Target, a replication factor A C-terminal domain-containing protein from Nyssa sinensis: MLAFSRSLKENIKNTLYYFQATIDDIENNDQPWYDGCKVCNKRLTETREGLECYRCDSKNAESIPRYHIRLEVIDGNDKATVILFDEPTTSLIGCTVSDYINSVRKDKFKSPFYRKMVSCKSMQYKLLFNSNRVAHSTTGQTLTIIAQGIEAAKGDNFAKSNEEEKHETKKKRKLKKKIDEAIDEVESIPI

Starting binder, a 64-residue minibinder: MDVEKFLQFLIDYVVEKGFFDIKEVYKEAKKKGFLKDASYEEFKKYMRKLGDKYGENFKDLVFQ

Here is the predicted structure of the unmutated complex.
């Protein structure tokens, strides 16, 4: 069962949720990683003076690659964007970001890890996320979830046991409602 | 500046763009009228204060 929790004011709803969905597209399959600040993981900005980390207030930050995969997932009429960082991406692809980069350097189409990544399209997965890592765009109707776990659903029939089919249609419709509640939490942040 | 609308702009930006480049966010925020005459350095300082105020969850979602 999926349920939301609120994290910014009170973290008692720091609850893990999961849902099952099909990967329809991998939006950034050309480069599923970015150069992050070694200290804070924030995306660095290239300047004449070097790599800038605004968060650390540094003009010469040291970079380290970090996985960032942006998935479009679908479940019937529902769709969402799912973001995976290092841990769940490593689980999905089977290697660290450093190994991935090395494997694609000469010819990415010969990399077994690139092939593994693109082979995930049209496949069904269970996605695990914390309710405090959900956002909804007011302009694009886009639901965005930062997932902390992903695993294949093909050889897994146990999750359909209990209540899934009876109440999952209702819970699937409530996914949008759960995400709207998370958006409301962020919008209520005191300034 | 309407801070609640600015925060929603930041959320919408990250959700739609999938990344957060502070220099590009500055340009877009200025274009949409959030910043008036604020310099890039003033904007960065303000963004650091926002990150400090709202903690890890907001930082993970918006300022990663």
């Amino acid at each position: 069962m999926l349920a939301f929790s609120r994290s910014l004011k009170e973290n008692i709803k720091n609850t893990l949720y999961y849902f099952q969905a099909t990967i329809d597209d991998i939006e950034n399959n050309d480069q599923p990683w970015y150069d992050g600040c070694k200290v804070c993981n924030k995306r660095l900005t290239e300047t004449r003076e070097g790599l800038e980390c605004y968060r650390c207030d540094s003009k010469n930050a040291e970079s380290i690659p970090r996985y960032h995969i942006r998935l479009e997932v679908i479940d019937g009429n529902d769709k969402a964007t799912v973001i995976l960082f290092d841990e769940p991406t490593t689980s999905l692809i089977g290697c660290t970001v450093s190994d991935y980069i090395n494997s694609v350097r000469k010819d990415k189409f010969k990399s077994p890890f690139y092939r593994k990544m693109v082979s995930c399209k049209s496949m069904q997965y269970k996605l695990l996320f914390n309710s405090n890592r959900v956002a909804h765009s007011t302009t694009g109707q886009t639901l965005t979830i930062i997932a902390q776990g992903i695993e294949a659903a093909k050889g897994d029939n146990f999750a359909k046991s209990n209540e899934e089919e009876k109440h999952e249609t209702k819970k699937k419709r409530k996914l949008k409602k759960k995400i709207d509640e998370a958006i409301d939490e962020v919008e209520s942040i005191p300034i | 500046m309407d801070v609640e609308k600015f925060l929603q702009f930041l959320i919408d930006y990250v959700v739609e763009k999938g990344f957060f480049d502070i220099k590009e966010v500055y340009k877009e925020a200025k274009k949409k009228g959030f910043l008036k005459d604020a310099s890039y350095e003033e904007f960065k300082k303000y963004m650091r204060k926002l990150g400090d105020k709202y903690g890890e969850n907001f930082k993970d979602l918006v300022f990663q």

The site has two flanks. On one, the binder's third helix meets target E52, Y54, R55, D57 and K59. On the other, its first and fourth helices lie against the target stretch from N132 to T138. Between them, the binder reaches target K42, R43, H68, R70 and F85. All structures and outcomes here are computed, not measured, and may not reflect real binding.

Each step is compared with the parent sequence, the best design so far. Mutations always refer to the binder.

## Step 1: F20Y + D52V

The binder with F20Y + D52V is predicted to match the parent sequence, which stays. Either ring at loop position 20 only grazes target R43 and Y54. Valine gives up binder D52's salt bridge to target R55, but the binder shifts and gains packing on target Y34, H136 and T138, which may compensate.

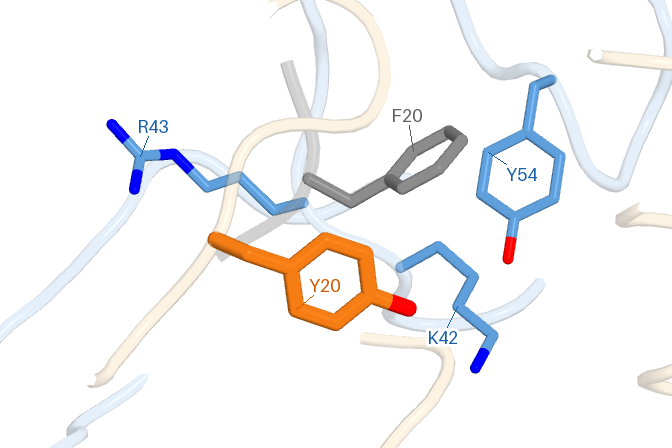
F20Y near target K42, R43 and Y54, with the old side chain gray, the new one orange and the target's residues blue. Throughout, dashed lines are the polar contacts of just the one model drawn; the text counts only contacts that most of the models share.

## Step 2: D21K + V62A

With D21K + V62A, the binder is expected to bind less avidly. Loop position 21 moves from brushing target T45 to resting on target R43, bringing two positive groups together. Position 62 has no lasting target contact either way. Binder Y40 also loses its hydrogen bond to target E52, so the cost may be partly indirect.

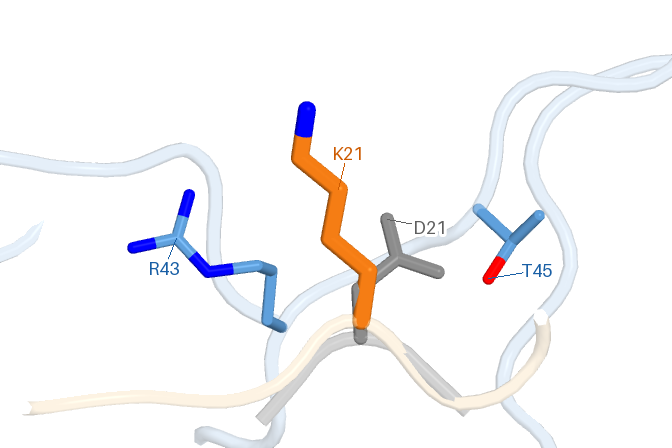
D21K beside target R43 and T45.

## Step 3: R48F + F58V + L61E

The predicted effect of R48F + F58V + L61E is much weaker binding, with no reliable placement of the binder. Phenylalanine cannot reproduce binder R48's salt bridge to target D57 or its hydrogen bond to the target Y54 backbone. In helix 4, valine shrinks F58, and glutamate puts charge where leucine lay against nonpolar target A135 and I146. Any of these could be responsible.

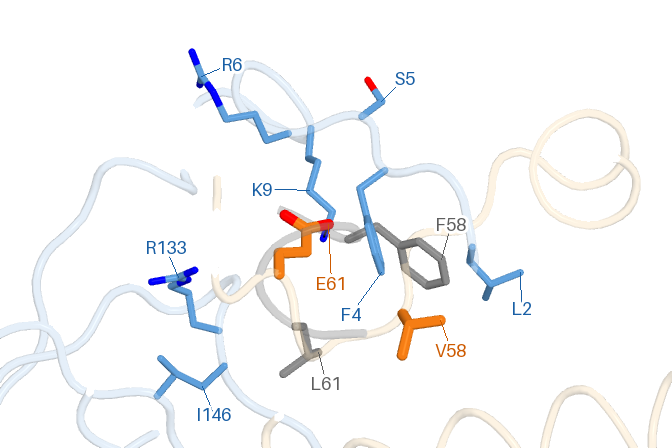
L61E + F58V with target residues including F4, R133 and I146.

## Step 4: D12E + F58E

The binder with D12E + F58E is predicted to fall far below the parent sequence, again without a dependable binding mode. Glutamate lengthens the helix 1 side chain that hydrogen bonds to target T138. Binder F58 only skims target L8, so if its replacement matters, the ring may be supporting the binder's own fold.

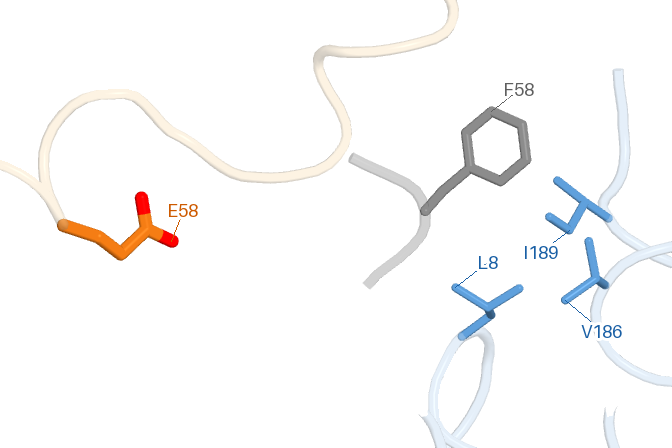
F58E, laid onto the parent sequence's pose, with target L8, V186 and I189.

## Step 5: V3Y + D12S + N57W

With V3Y + D12S + N57W, the modelled binder holds the target less tightly. Position 3 remains out of contact. Binder S12 keeps a hydrogen bond to target T138 but loses the one to its backbone. In helix 4, tryptophan trades hydrogen bonds with target S7 and N132 for packing on target F4, N132 and R133. The added bulk apparently fails to repay the lost polar contacts.

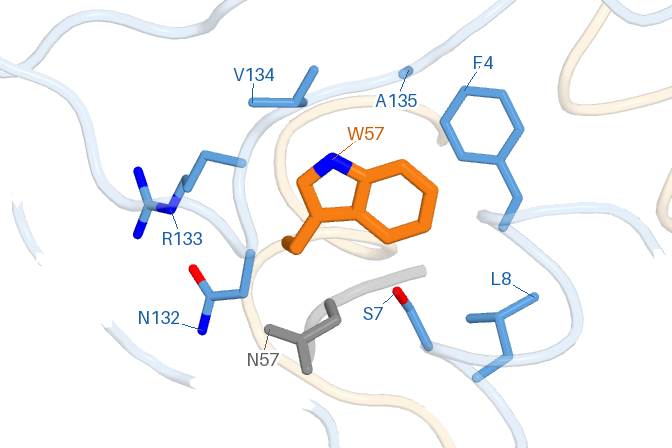
N57W among target residues including F4, S7, N132 and R133.

## Step 6: D12Y + V15T + D60M

The computed effect of D12Y + V15T + D60M is that binding gets weaker. Tyrosine abandons the hydrogen bonds to target T138, and methionine reduces helix 4's salt bridge with target R133 to simple packing. Binder T15 keeps the backbone hydrogen bond to target R70, while binder E16 lets go of target S137. These polar losses plausibly add up.

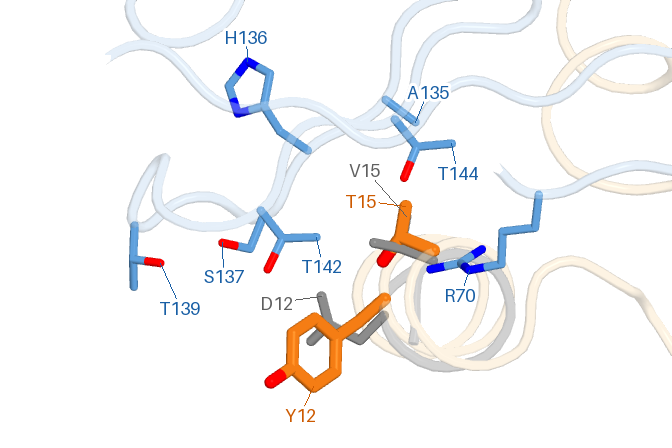
V15T + D12Y with target residues including R70, A135, S137 and T144.

## Step 7: G18Y + R48E + F63W

The binder with G18Y + R48E + F63W is predicted to underperform the parent sequence badly, and no convincing complex emerges. Glutamate reverses the charge that paired with target D57, inviting repulsion. Larger side chains also arrive at binder G18 and F63, whose backbones hydrogen bond to target H68 and K42 respectively. Their separate effects are unknown.

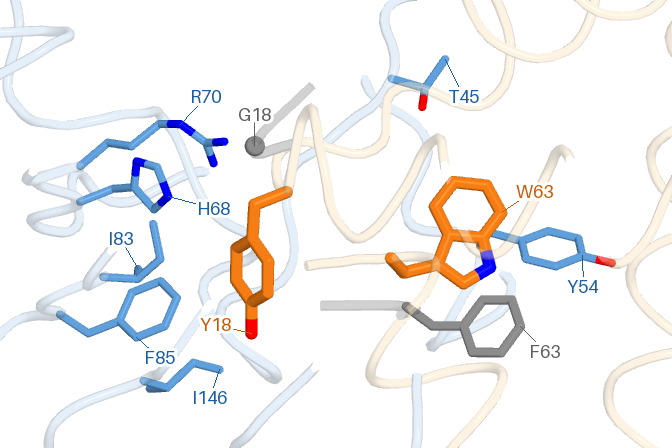
G18Y + F63W with target residues including Y54, H68, R70 and F85.

## Step 8: V15S + L61I + Q64W

With V15S + L61I + Q64W, the binder is expected to bind more avidly. Serine sheds valine's packing but keeps the backbone hydrogen bond to target R70. Isoleucine retains target A135 and I146 and adds R133 and V134. The terminal tryptophan spreads from target F85 onto Y34, R43 and H68. Broader packing may explain the gain, and all three mutations enter the parent sequence.

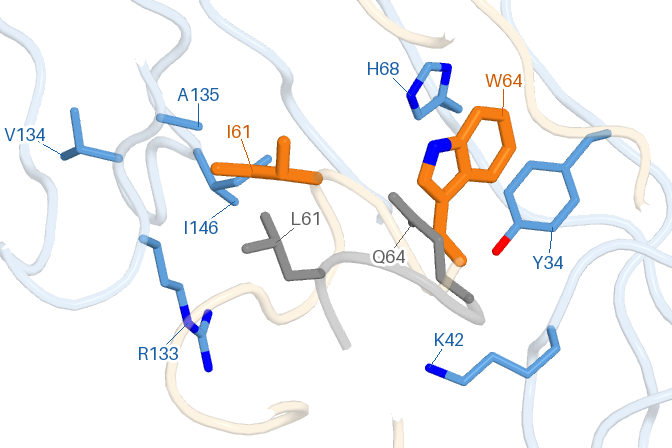
Q64W + L61I with target residues including Y34, H68, V134 and I146.

## Step 9: M1F + K44H + K59Q

The predicted effect of M1F + K44H + K59Q is far weaker binding. Binder F1 finds no stable contact, while binder Q59 gains a hydrogen bond to target K42. In helix 3, the shorter, mostly neutral histidine still touches target Y54 but loses the salt bridge to target E52. The binder shifts, and its E41 parts from target K59, suggesting that this flank depends on paired charges.

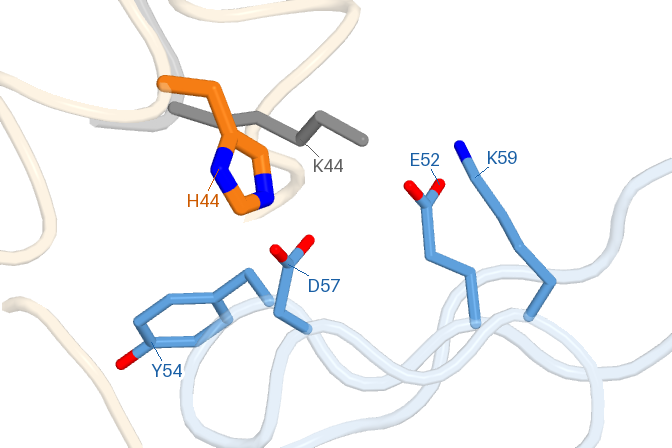
K44H with target E52, Y54, D57 and K59.

## Step 10: V14A + Y40W

The binder with V14A + Y40W is predicted to underperform the parent sequence. Position 14 hardly reaches target R70 before or after. Tryptophan at position 40 lacks tyrosine's hydroxyl and loses the hydrogen bond to target E52, a plausible cause. Binder F20 also comes away from target Y54.

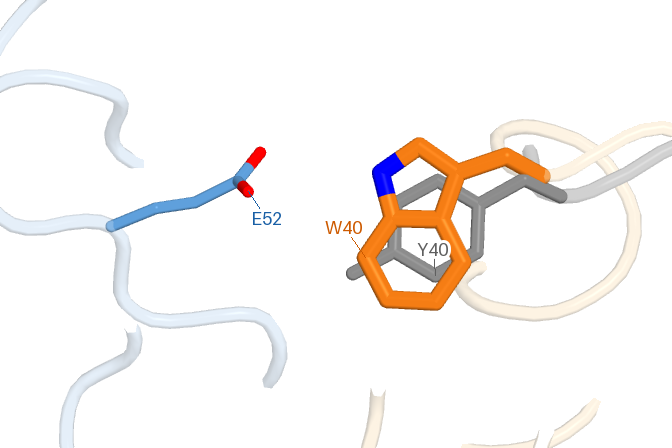
Y40W beside target E52.

## Step 11: M1L + Q8K + N57T

With M1L + Q8K + N57T, the binder is expected to bind less well. Positions 1 and 57 have only marginal contacts to lose. Binder Q8, in helix 1, hydrogen bonds to the target H136 backbone and lies against target T138, whereas lysine does neither. That is the clearest loss, although binder I11 also leaves target A135.

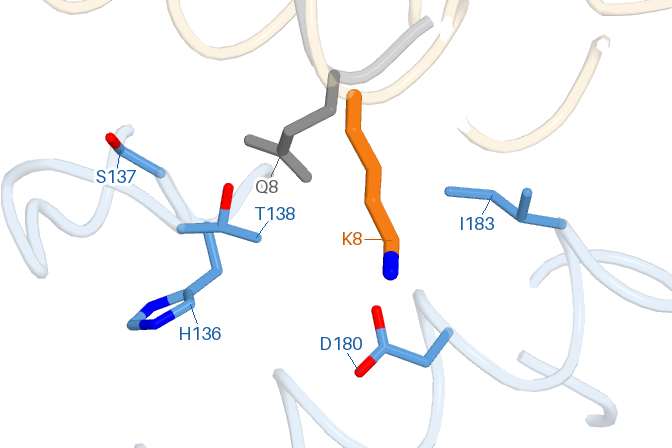
Q8K with target residues including H136, S137 and T138.

## Step 12: K49R + K59M

The modelled effect of K49R + K59M is that binding gets stronger, and both mutations are carried forward. Position 49 stays clear of the target. Binder K59 sat near the positive target R133, while neutral methionine nestles against target K42. Relief of repulsion may help, though step 9 also removed this charge and fared poorly with different companion mutations.

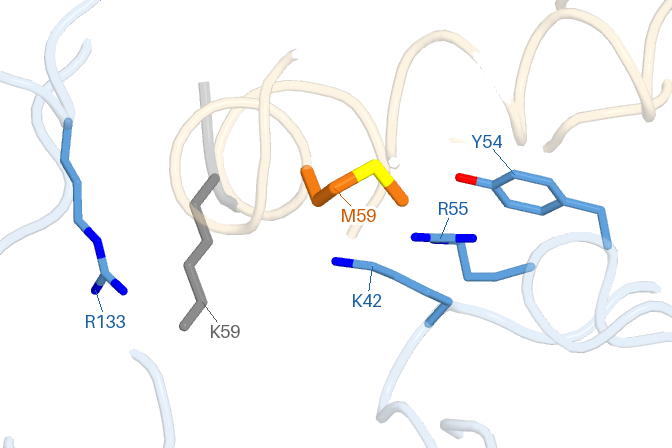
K59M with target K42, Y54, R55 and R133.

## Step 13: G18W + F20Y

The binder with G18W + F20Y is predicted to match the parent sequence, so neither mutation is kept. Tryptophan adds packing on target N28 and R70, while tyrosine slips off target Y54 and binder M59 leaves target K42. Gains and losses may cancel. This loop evidently has room for a large ring.

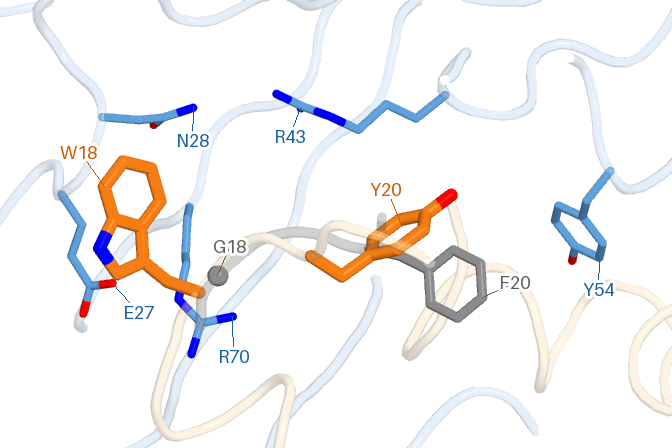
G18W + F20Y with target residues including N28, R43, Y54 and R70.

## Step 14: D12E + Y40R + D52E

With D12E + Y40R + D52E, the binder is expected to bind far less avidly. Binder E12 hydrogen bonds to target S137 and T139 but misses T138. Binder R40 fails to replace tyrosine's hydrogen bond to target E52, despite its complementary charge. Binder E52 loses the salt bridge to target R55, and the whole binder shifts. Suitable charge seems insufficient without suitable geometry.

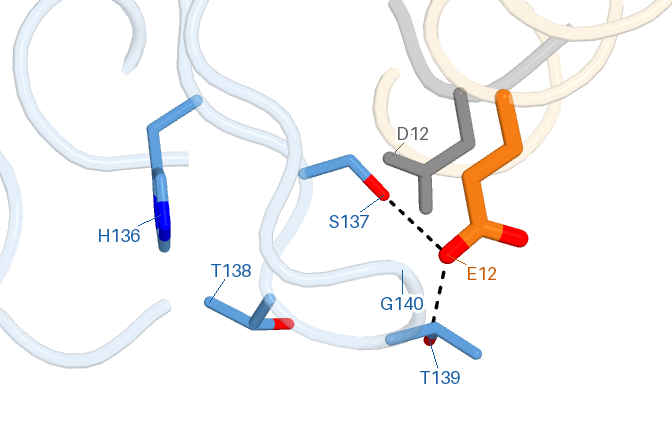
D12E along the target stretch from H136 to G140.

## Step 15: E4G + D52G

The computed effect of E4G + D52G is weaker binding. Position 4 has no persistent target contact, and position 52 loses its salt bridge to target R55. Step 1 tolerated losing that bridge, so another explanation is worth considering: both glycines fall within helices, which their flexibility tends to destabilize.

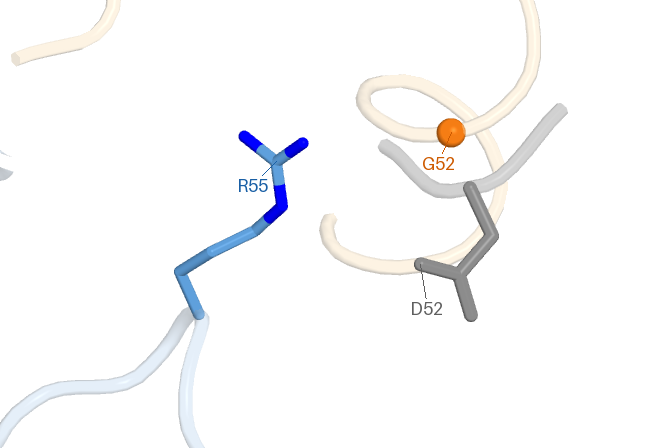
D52G beside target R55.

## Step 16: K23I + I61L

The binder with K23I + I61L is predicted to match the parent sequence, which is retained. In helix 2, isoleucine rests on target T45 as lysine did. At position 61, leucine covers the same target R133, V134, A135 and I146 as isoleucine. Either branched hydrophobe seems to fit, so L61I may have contributed little in step 8.

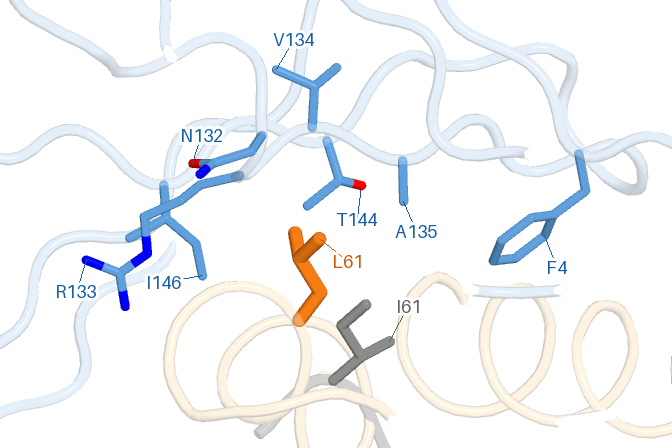
I61L with target residues including R133, V134, A135 and I146.

## Step 17: F63L + W64Q

With F63L + W64Q, the binder is predicted to bind much more avidly, and both mutations are kept. Position 63 touches the target only lightly with either side chain. The terminal residue leaves target Y34, R43 and F85. Glutamine instead hydrogen bonds to target R70, bonds to target H68 through its backbone, and lies against target I83 and T144. The starting binder's Q64 lacked these contacts, so the smaller L63 or earlier mutations may let the tail settle differently.

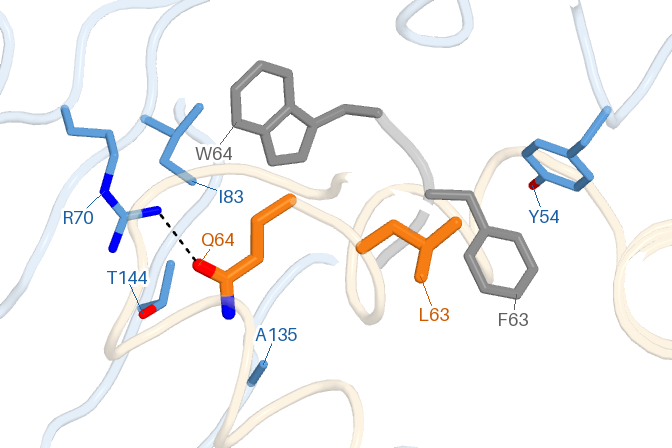
W64Q + F63L, with the old binder laid onto the new pose, near target Y54, R70, I83, A135 and T144.

## The resulting design

Step 17 gives the best design overall: MDVEKFLQFLIDYVSEKGFFDIKEVYKEAKKKGFLKDASYEEFKKYMRRLGDKYGENFMDIVLQ

It carries V15S + K49R + K59M + L61I + F63L and is predicted to bind far better than the starting binder, with a confidently modelled interface.

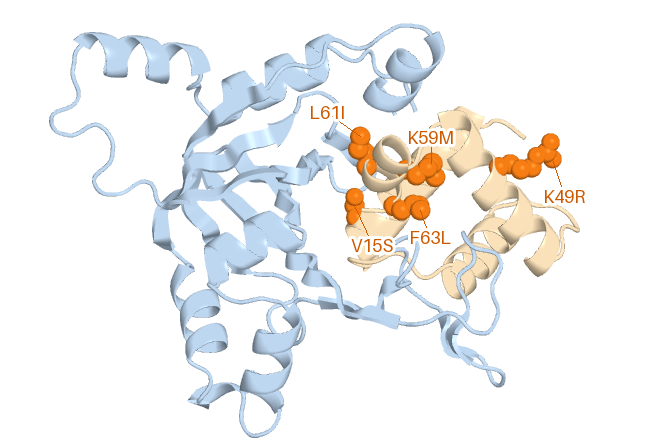
The whole final complex, with the target pale blue, the binder pale orange and side chains that differ from the start as orange spheres.

## What this target wants

Because mutations arrive in groups, individual preferences remain inferences. On helix 3, the predictions favor positive side chains at binder K44 and R48, paired with target E52 and D57, and a tyrosine at position 40 to hydrogen bond with target E52. Binder K44, M47 and R48 also pack around target Y54. On helix 1, they favor binder Q8 and the short acid D12, which hydrogen bond along target H136 to T138.

On helix 4, the predictions favor an aromatic F58 near target F4, neutral M59, acidic D60 facing target K42 and R133, and isoleucine or leucine at position 61 against target A135. At the tail, they favor L63 together with a polar Q64 reaching target H68 and R70.

Binder positions 18, 20 and 23 appear more forgiving. The predictions argue against resizing binder D12, removing the positive charges at positions 44 and 48, placing acids at positions 58 or 61, and introducing glycine into the helices.